# Fitting a nanobody to the surface of YtxJ

This site on the bacillithiol system redox-active protein YtxJ poses a mixed chemical problem. Strands and a helix present hydrophobic side chains among histidines, acidic residues and polar backbone groups. A binder has to cover the greasy parts while offering partners to any polar atoms it takes away from water.

The target sequence: MAQYREIDSIEQWNEALKGSTERPLVVFKHSTTCPVSANAHREFQEYLDSNAREDADYVLVKVIESRPVSNQIAEDTAVTHASPQILLVQNKEKVWTTSHWAITKEHITAVLD

The starting nanobody: EVQLLESGGGEVQPGGSLRLSCAASGFTFSDYYMSWYRQAPGKQREWVSTITDSGRTYYAESVKGRFTISRDNAKNTLYLQMSSLRAEDTAVYYCAREPAVRIRGLLSPAQEVWGQGTLVTVKP

Predicted complex (target, then binder):
């Protein structure tokens, strides 16, 4: 079982990104007003509750409330913004990303296996 | 250059079966996780199934028990055996190369690569 940290500042993002040189970093970009994002968030939480790798770090960004952070993530990873969106980052580079209805517990489990 | 070419789509009656193939070239096929996605008209692309480099398989809930993903590394080919097909399975199906995730010390940044897609139509 694992838990995510919500990040809401550029400094928190920079710390998470730096940590990706030691441990895989999973970034979930969440829109609190979108039903598709609510579904993806539930799927992400189910992954964390049951199948989560404990040797990875998990963070969540609310894309409306923390727009500067959301924009910085897109710039630093060179991944065009989408919401909901999940990214796997290692060594400060995007290794995998998906969005919308492709964000499922089973898909996350498969990619991180 | 990295290429993925899907085949095997077509029209089928409800309850019928189809086998999709994806011929891969330009990379070491056995090193990568491979996936199938699909996109129905007017909908966003959705994940269908993934097979790891070691052969472990994962399925979307909507297809579990009806679809079987497999790979033949000697032929650089990915397969999707579809059975008990339903109208909601009508979509363009895409083969995709995903990165092989080696969390214990080796990750390869990988460019996501997609095929052109093959149309599956399940008649009403």
């Amino acid at each position: 079982m694992a838990q995510y940290r919500e990040i809401d500042s550029i400094e928190q993002w920079n710390e998470a990104l730096k940590g990706s040189t030691e441990r895989p970093l999973v970034v979930f970009k969440h829109s609190t007003t979108c039903p598709v994002s609510a579904n993806a968030h539930r799927e992400f939480q189910e992954y964390l509750d049951s199948n989560a790798r404990e040797d990875a770090d998990y963070v969540l960004v609310k894309v409306i409330e923390s727009r500067p952070v959301s924009n910085q993530i897109a710039e630093d990873t060179a991944v065009t913004h989408a919401s909901p969106q999940i990214l796997l980052v290692q060594n400060k580079e995007k290794v995998w990303t998906t969005s919308h209805w492709a964000i499922t517990k089973e898909h996350i489990t498969a990619v991180l296996d | 250059e990295v290429q993925l070419l899907e085949s095997g789509g077509g029209e089928v009656q409800p309850g019928g079966s189809l086998r999709l193939s994806c011929a891969a070239s330009g990379f070491t096929f056995s090193d990568y996780y491979m996936s199938w996605y699909r996109q129905a008209p007017g909908k966003q692309r959705e994940w269908v199934s993934t097979i790891t480099d070691s052969g472990r398989t994962y399925y979307a809930e909507s297809v579990k028990g009806r679809f079987t993903i497999s790979r033949d590394n000697a032929k650089n080919t990915l397969y999707l055996q579809m059975s008990s097909l339903r109208a909601e399975d009508t979509a363009v199906y895409y083969c995709a190369r995903e990165p092989a995730v080696r969390i214990r010390g080796l990750l390869s940044p990988a460019q996501e690569v997609w095929g052109q897609g093959t149309l599956v139509t399940v008649k009403p």

All structures and binding effects here are model predictions, so experiments might show something different. Numbering runs sequentially along each chain, not by an antibody scheme, and CDR1 to CDR3 are the nanobody's variable loops. Each design is compared with the parent sequence, the best one so far.

## 1. Positions 33, 50 and 109

Tyr33 in CDR1 and Thr50 in CDR2 rest on target Ala110, Tyr33 also hydrogen-bonds to the backbone of target Asp113, and Pro109 in CDR3 grazes target Glu93. After mutating tyrosine 33 to aspartate, threonine 50 to proline and proline 109 to histidine, how well does the nanobody bind?

Probably far less well, and no reliable bound structure emerges. Losing a ring or straining the backbone with proline could each hurt, but the mutations cannot be judged separately.

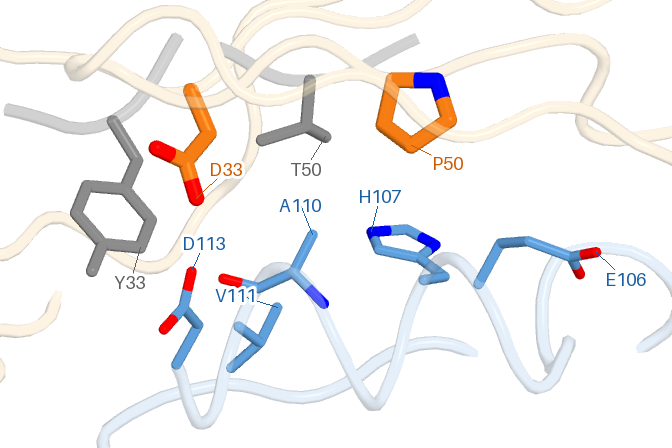
Tyrosine 33 to aspartate and threonine 50 to proline, with old side chains gray, new ones orange, and target residues including Ala110 and Asp113 blue. The close-ups each come from a single predicted structure, whose polar contacts are dashed; some don't hold up in repeat predictions, and the text doesn't count them.

## 2. Position 33

Tyrosine 33 to phenylalanine keeps the ring that meets target Ala110 and removes the hydroxyl. Should this design bind worse than the parent sequence?

Yes, far worse in the prediction, with no dependable placement. The hydroxyl appears important in the starting interface, perhaps through its bond to the target's Asp113 backbone.

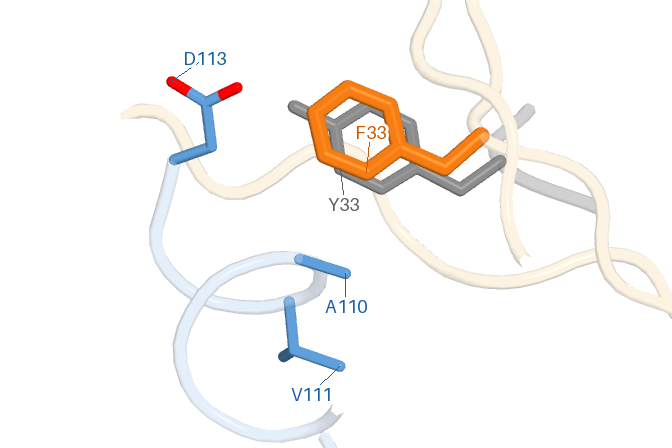
Tyrosine 33 to phenylalanine, beside target Ala110, Val111 and Asp113.

## 3. Position 98

Glu98 in CDR3 hydrogen-bonds to target Trp96. What is the effect of mutating glutamate 98 to tryptophan?

Predicted binding suffers greatly, and the complex becomes uncertain. A bulky indole probably cannot stand in for a hydrogen-bond acceptor here.

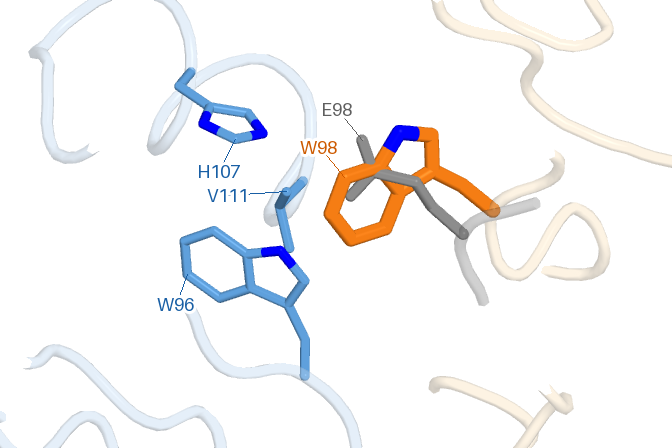
Glutamate 98 to tryptophan, near target Trp96, His107 and Val111.

## 4. Position 99

Pro99 in CDR3 lies against the target's strand residues Val95 and Trp96. How well does the nanobody bind after mutating proline 99 to asparagine?

Probably better, and this becomes the parent sequence. Asn99 still touches target Trp96 and adds a hydrogen bond to the Thr97 backbone, a plausible source of the gain. Nearby, binder Ala100 now meets that tryptophan too. Binder Tyr33, Tyr37 and Gln44 lose their hydrogen bonds to the target, so the Tyr33 bond seems dispensable in this arrangement.

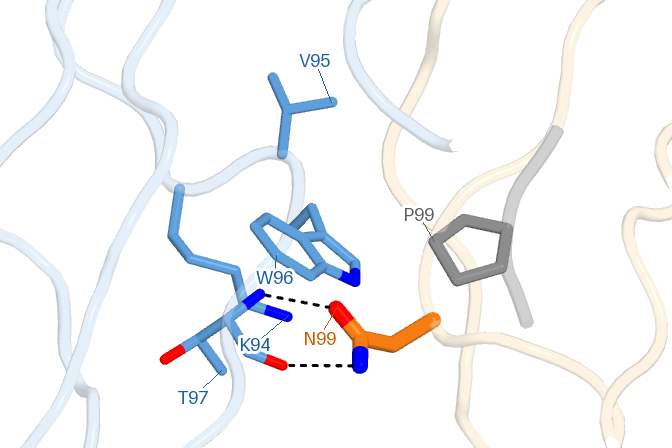
Proline 99 to asparagine by target Val95, Trp96 and Thr97, with the old binder laid onto the new pose.

## 5. Position 98

Binder Glu98 now hydrogen-bonds to His107 on the target's helix. Should glutamate 98 to leucine weaken binding?

Yes, it is expected to bind worse. Leu98 only brushes target Trp96 and Val111, and the nanobody shifts, gaining contact with target Asp113 while its framework loses contacts with target Trp101, Ala102 and Thr104. The glutamate's bond may hold the orientation.

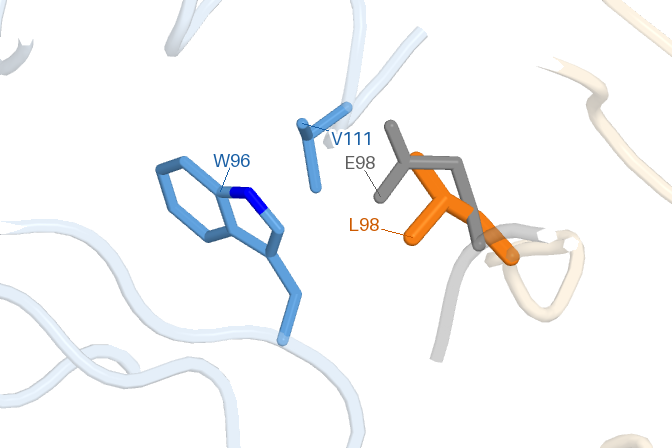
Glutamate 98 to leucine near target Trp96 and Val111, with the old binder laid onto the new pose.

## 6. Position 107

Leu107 in CDR3 touches target Val95 and Val111, and its backbone hydrogen-bonds to target Gln90. What does leucine 107 to methionine do?

Predicted binding is about the same, so leucine stays. Met107 settles against target Leu88, apparently trading one hydrophobic fit for another.

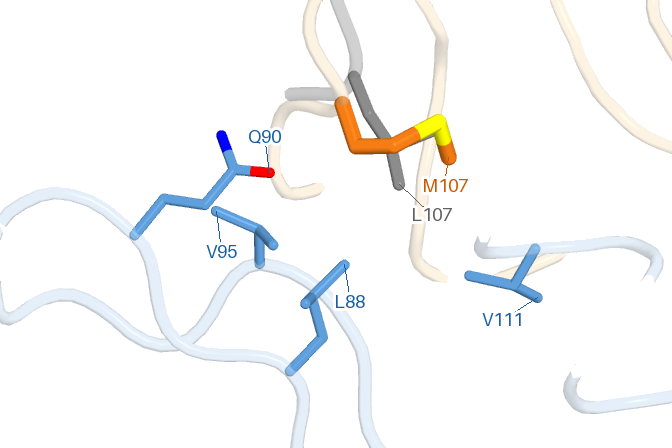
Leucine 107 to methionine, among target Leu88, Gln90, Val95 and Val111.

## 7. Positions 56, 99 and 102

Arg56 in CDR2 forms a salt bridge with target Asp113, binder Asn99 engages target Trp96 and Thr97, and Arg102 in CDR3 hydrogen-bonds to the target backbone at Val111 and Asp113. How does binding fare after arginine 56 to leucine, asparagine 99 to threonine and arginine 102 to leucine?

Probably much worse, with no trustworthy docking. Removing positive charges around the target's acidic end is a likely cost, though no mutation is isolated.

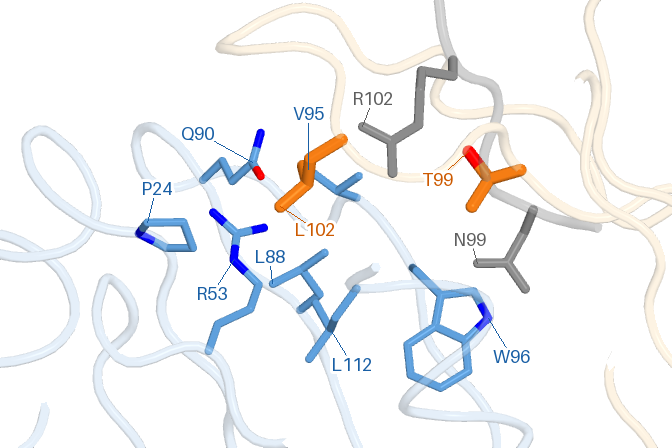
Asparagine 99 to threonine and arginine 102 to leucine, laid onto the earlier pose near target Val95, Trp96 and Leu112.

## 8. Positions 33, 56 and 99

Binder Tyr33 now only skims target Ala110 and Val111, while Arg56 pairs with target Asp113 and Asn99 bonds to target Thr97. Should tyrosine 33 to tryptophan, arginine 56 to histidine and asparagine 99 to phenylalanine together weaken binding?

Yes, the prediction is far worse and leaves the nanobody's position unresolved. Added bulk and lost polar partners may both contribute.

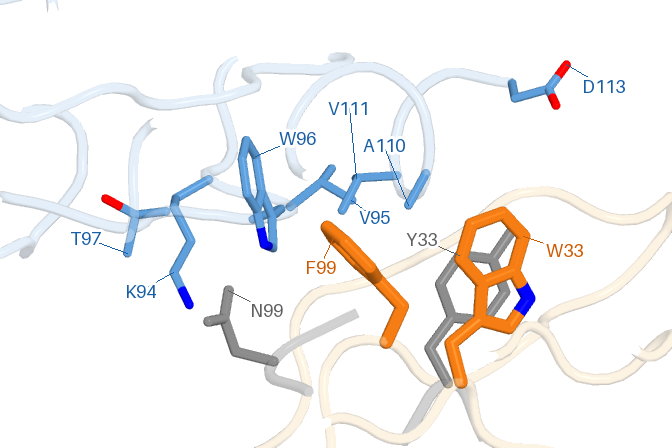
Asparagine 99 to phenylalanine and tyrosine 33 to tryptophan, laid onto the earlier pose near target Trp96, Thr97 and Ala110.

## 9. Position 98

Glutamate 98 to glutamine keeps the shape of the side chain bonded to target His107 and removes its charge. What is the effect?

It is unfavourable in the model. Gln98 finds no lasting contact, the nanobody shifts, and binder Tyr37 leaves target His107. Since tryptophan and leucine also fare worse, the carboxylate itself seems to matter.

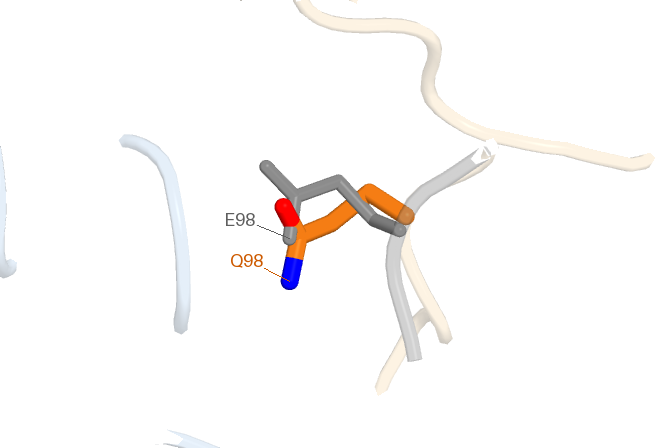
Glutamate 98 to glutamine, with the old binder laid onto the new pose and no target residue close enough to draw.

## 10. Position 109

Binder Pro109 now rests on target Val95. After proline 109 to phenylalanine, how well does the nanobody bind?

Probably far less well, with no convincing complex. There may be too little room beside the strand for an aromatic ring.

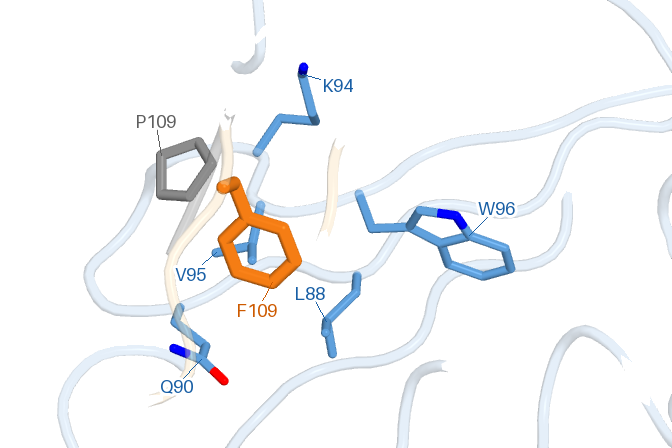
Proline 109 to phenylalanine, laid onto the earlier pose near target Lys94, Val95 and Trp96.

## 11. Positions 59, 107 and 109

Tyr59 in CDR2 grazes target Glu106, binder Leu107 meets target Gln90, Val95 and Val111, and binder Pro109 touches target Val95. Should tyrosine 59 to valine, leucine 107 to isoleucine and proline 109 to alanine together weaken binding?

No, it is predicted to improve, and all three are carried forward. Val59 and Ala109 keep their predecessors' contacts. Ile107 retains the backbone bond and nestles among target Leu88, Val95 and Leu112. Binder Glu46 also reaches target Trp101, and binder Arg102 bonds to the target's Leu112 backbone, despite nearing the like-charged target Arg53. Isoleucine's branching may suit this hydrophobic patch, but the credit belongs to the set.

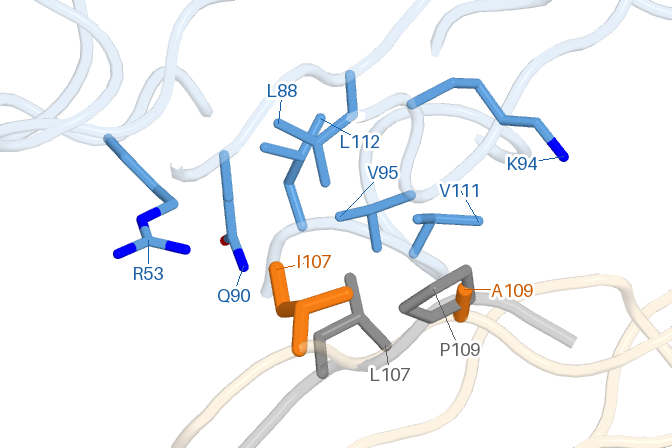
Leucine 107 to isoleucine and proline 109 to alanine, with target Leu88, Gln90, Val95 and Leu112.

## 12. Position 100

Ala100 in CDR3 sits against target Trp96. How does alanine 100 to tyrosine affect binding?

Computed binding falls sharply. Tyr100 touches both Trp96 and Val111 on the target, but binder Glu98 loses its bond to target His107 and binder Trp47 leaves target Thr104. The ring probably makes room for itself at the expense of better interactions.

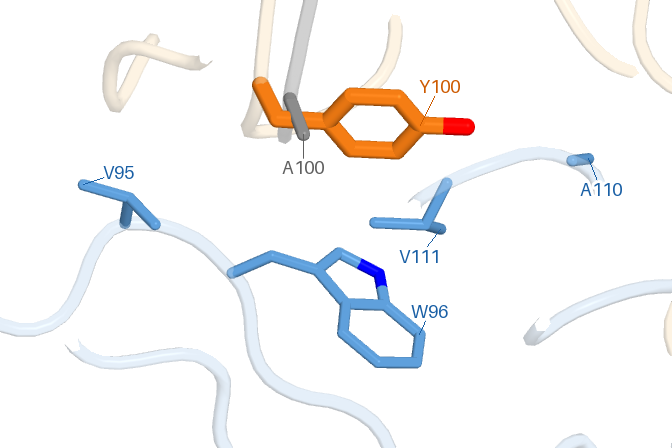
Alanine 100 to tyrosine, beside target Trp96 and Val111.

## 13. Position 58

Tyr58 in CDR2 covers target Thr109 and Ala110 and hydrogen-bonds to target Asp113. How well does the nanobody bind after tyrosine 58 to phenylalanine?

Probably much less well, and the model cannot place it reliably. Only the hydroxyl is removed, which suggests that its bond to the aspartate is an anchor.

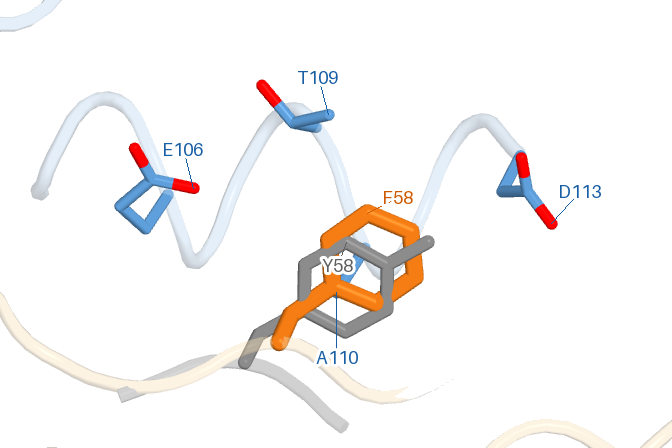
Tyrosine 58 to phenylalanine, near target Thr109, Ala110 and Asp113.

## 14. Position 52

Thr52 in CDR2 scarcely reaches target Ala110. Should threonine 52 to lysine give a worse binder than the parent sequence?

No, it is expected to bind better, and the mutation is kept. Lys52 hydrogen-bonds to the target backbone at Ala110 and Asp113. The carboxyl end of a helix exposes oxygens and carries partial negative charge, which likely suits a long, positive donor.

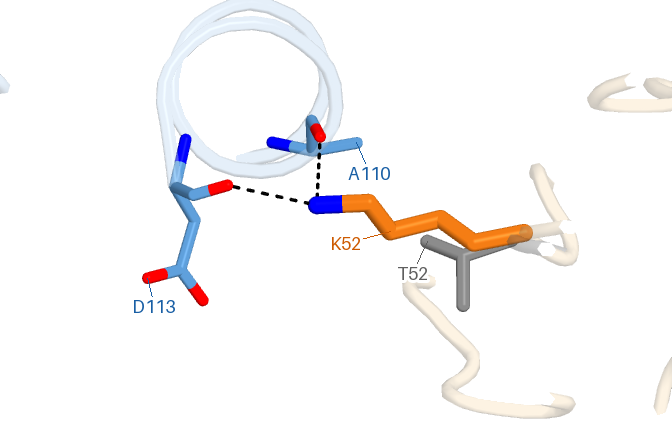
Threonine 52 to lysine, with target Ala110 and Asp113.

## 15. Position 107

Binder Ile107 sits among target Leu88, Val95 and Leu112, with its backbone bonded to target Gln90. What follows from isoleucine 107 to asparagine?

Predicted binding suffers badly. Asn107 makes no stable contact, and binder Arg102 loses its bonds to the target backbone at Leu112 and Asp113. Leucine, methionine and isoleucine all engage this patch, so a polar amide is probably a poor match.

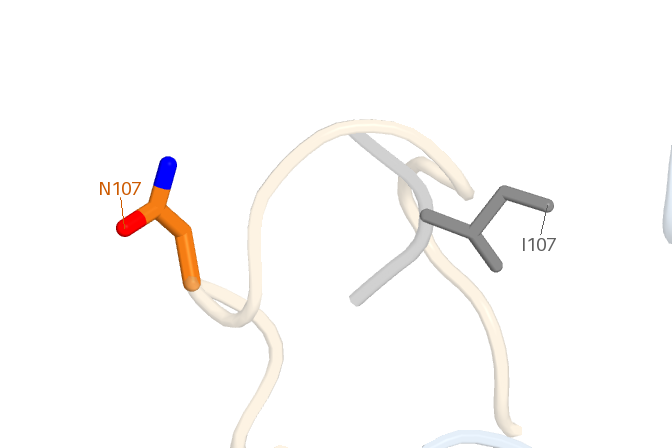
Isoleucine 107 to asparagine, with the old binder laid onto the new pose and no target residue close enough to draw.

## 16. Positions 59, 99 and 107

In the binder, Val59 grazes target Glu106, Asn99 bonds to target Thr97, and Ile107 covers the hydrophobic patch. How does binding fare when valine 59 to tyrosine, asparagine 99 to proline and isoleucine 107 to leucine restore the starting residues?

Probably far worse. Tyr59 remains peripheral, Pro99 touches target Trp96 without the Thr97 bond, and Leu107 keeps target Leu88 and Gln90 but misses Val95 and Leu112. These losses together seem to outweigh a salt bridge gained between binder Lys64 and target Glu106.

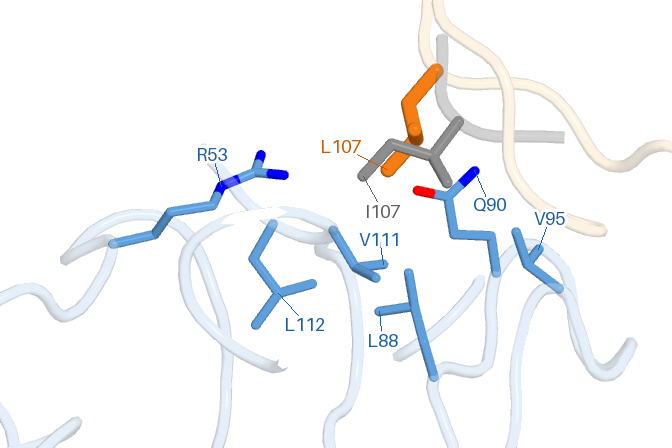
Isoleucine 107 to leucine, among target Leu88, Gln90, Val95 and Leu112.

## 17. Positions 59, 99 and 100

Binder Val59 skims target Glu106, while binder Asn99 and Ala100 lie on target Trp96, the asparagine also bonding to Thr97. Should valine 59 to tyrosine, asparagine 99 to methionine and alanine 100 to phenylalanine weaken binding?

Yes, greatly, the model predicts. Tyr59 adds no contact, Met99 keeps only target Trp96, and Phe100 finds no steady partner. Binder Glu98 and Ile107 lose their holds on target His107 and Leu112, respectively. This echoes the earlier ring at position 100, although the missing asparagine could matter as much.

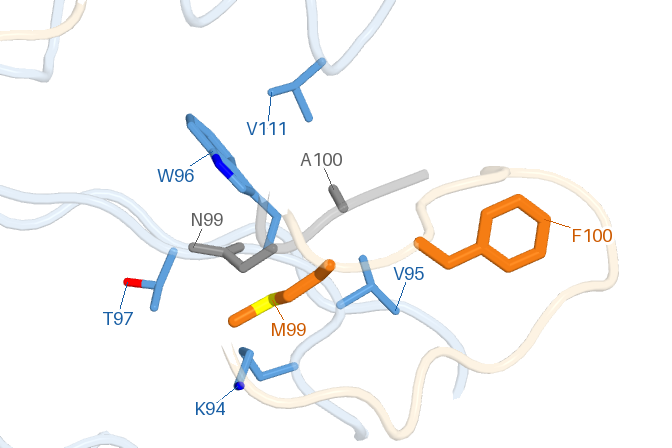
Asparagine 99 to methionine and alanine 100 to phenylalanine, near target Trp96, Thr97 and Val111.

## 18. Position 29

Phe29 in CDR1 has no consistent contact with the target. What is the effect of phenylalanine 29 to leucine?

Predicted binding improves, and this becomes the parent sequence. Leu29 has no steady contact either. Binder Lys52 now leans on target Ala110, while binder Arg102 loses its bond to target Leu112. These contacts do not clearly explain the gain.

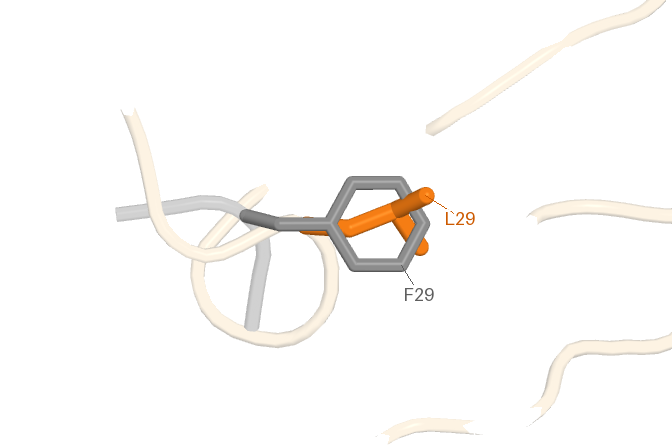
Phenylalanine 29 to leucine, with no target residue close enough to draw.

## 19. Position 108

Ser108 in CDR3 lightly touches target Val95. After serine 108 to tryptophan, how well does the nanobody bind?

Probably about as well as before, so serine stays. Binder Arg102 regains its bond to target Leu112, but Trp108 still only brushes the valine, suggesting that its bulk points toward solvent.

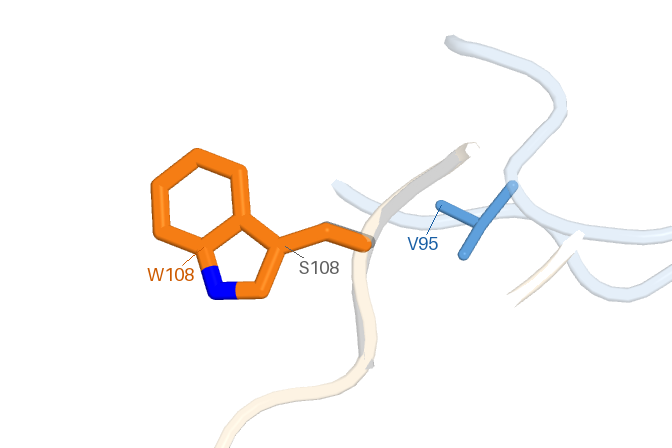
Serine 108 to tryptophan, beside target Val95.

## What the predictions favor

Design 18 is the best overall and is predicted to bind far better than the start. It carries phenylalanine 29 to leucine, threonine 52 to lysine, tyrosine 59 to valine, proline 99 to asparagine, leucine 107 to isoleucine and proline 109 to alanine.

Its sequence: EVQLLESGGGEVQPGGSLRLSCAASGFTLSDYYMSWYRQAPGKQREWVSTIKDSGRTYVAESVKGRFTISRDNAKNTLYLQMSSLRAEDTAVYYCARENAVRIRGLISAAQEVWGQGTLVTVKP

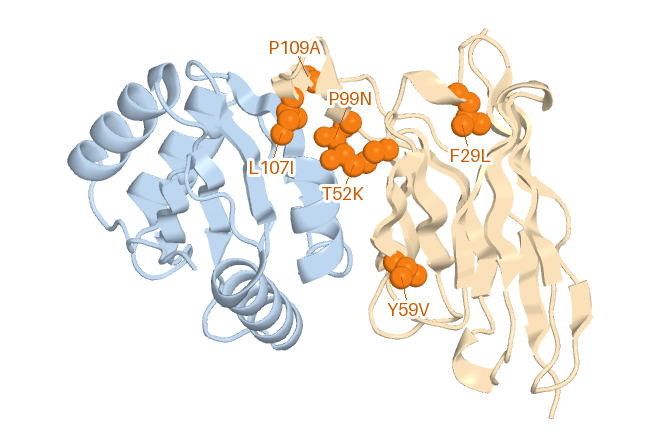
The final complex, with the target pale blue, the binder pale orange and side chains that differ from the start as orange spheres.

Around target Ala110 and Asp113, the predictions favor hydrogen-bond donors and positive charge, supplied by binder Lys52, Arg56, Tyr58 and Arg102. Single mutations support the lysine and tyrosine, whereas the arginines change only in combinations. Along the target's helix and preceding loop, framework Tyr37 and Trp47 provide aromatic cover, and binder position 98 does best with a glutamate facing target His107.

On the target's strands, the favored binder has Asn99 bonding to the Thr97 backbone, small residues at 100 and 109 against target Trp96 and Val95, and a hydrophobic side chain such as isoleucine at 107.

The predictions argue against aromatic rings at binder positions 100 and 109, a polar amide at 107, loss of the charge at 98, and removal of the Tyr58 hydroxyl or, at least in the starting interface, that of Tyr33.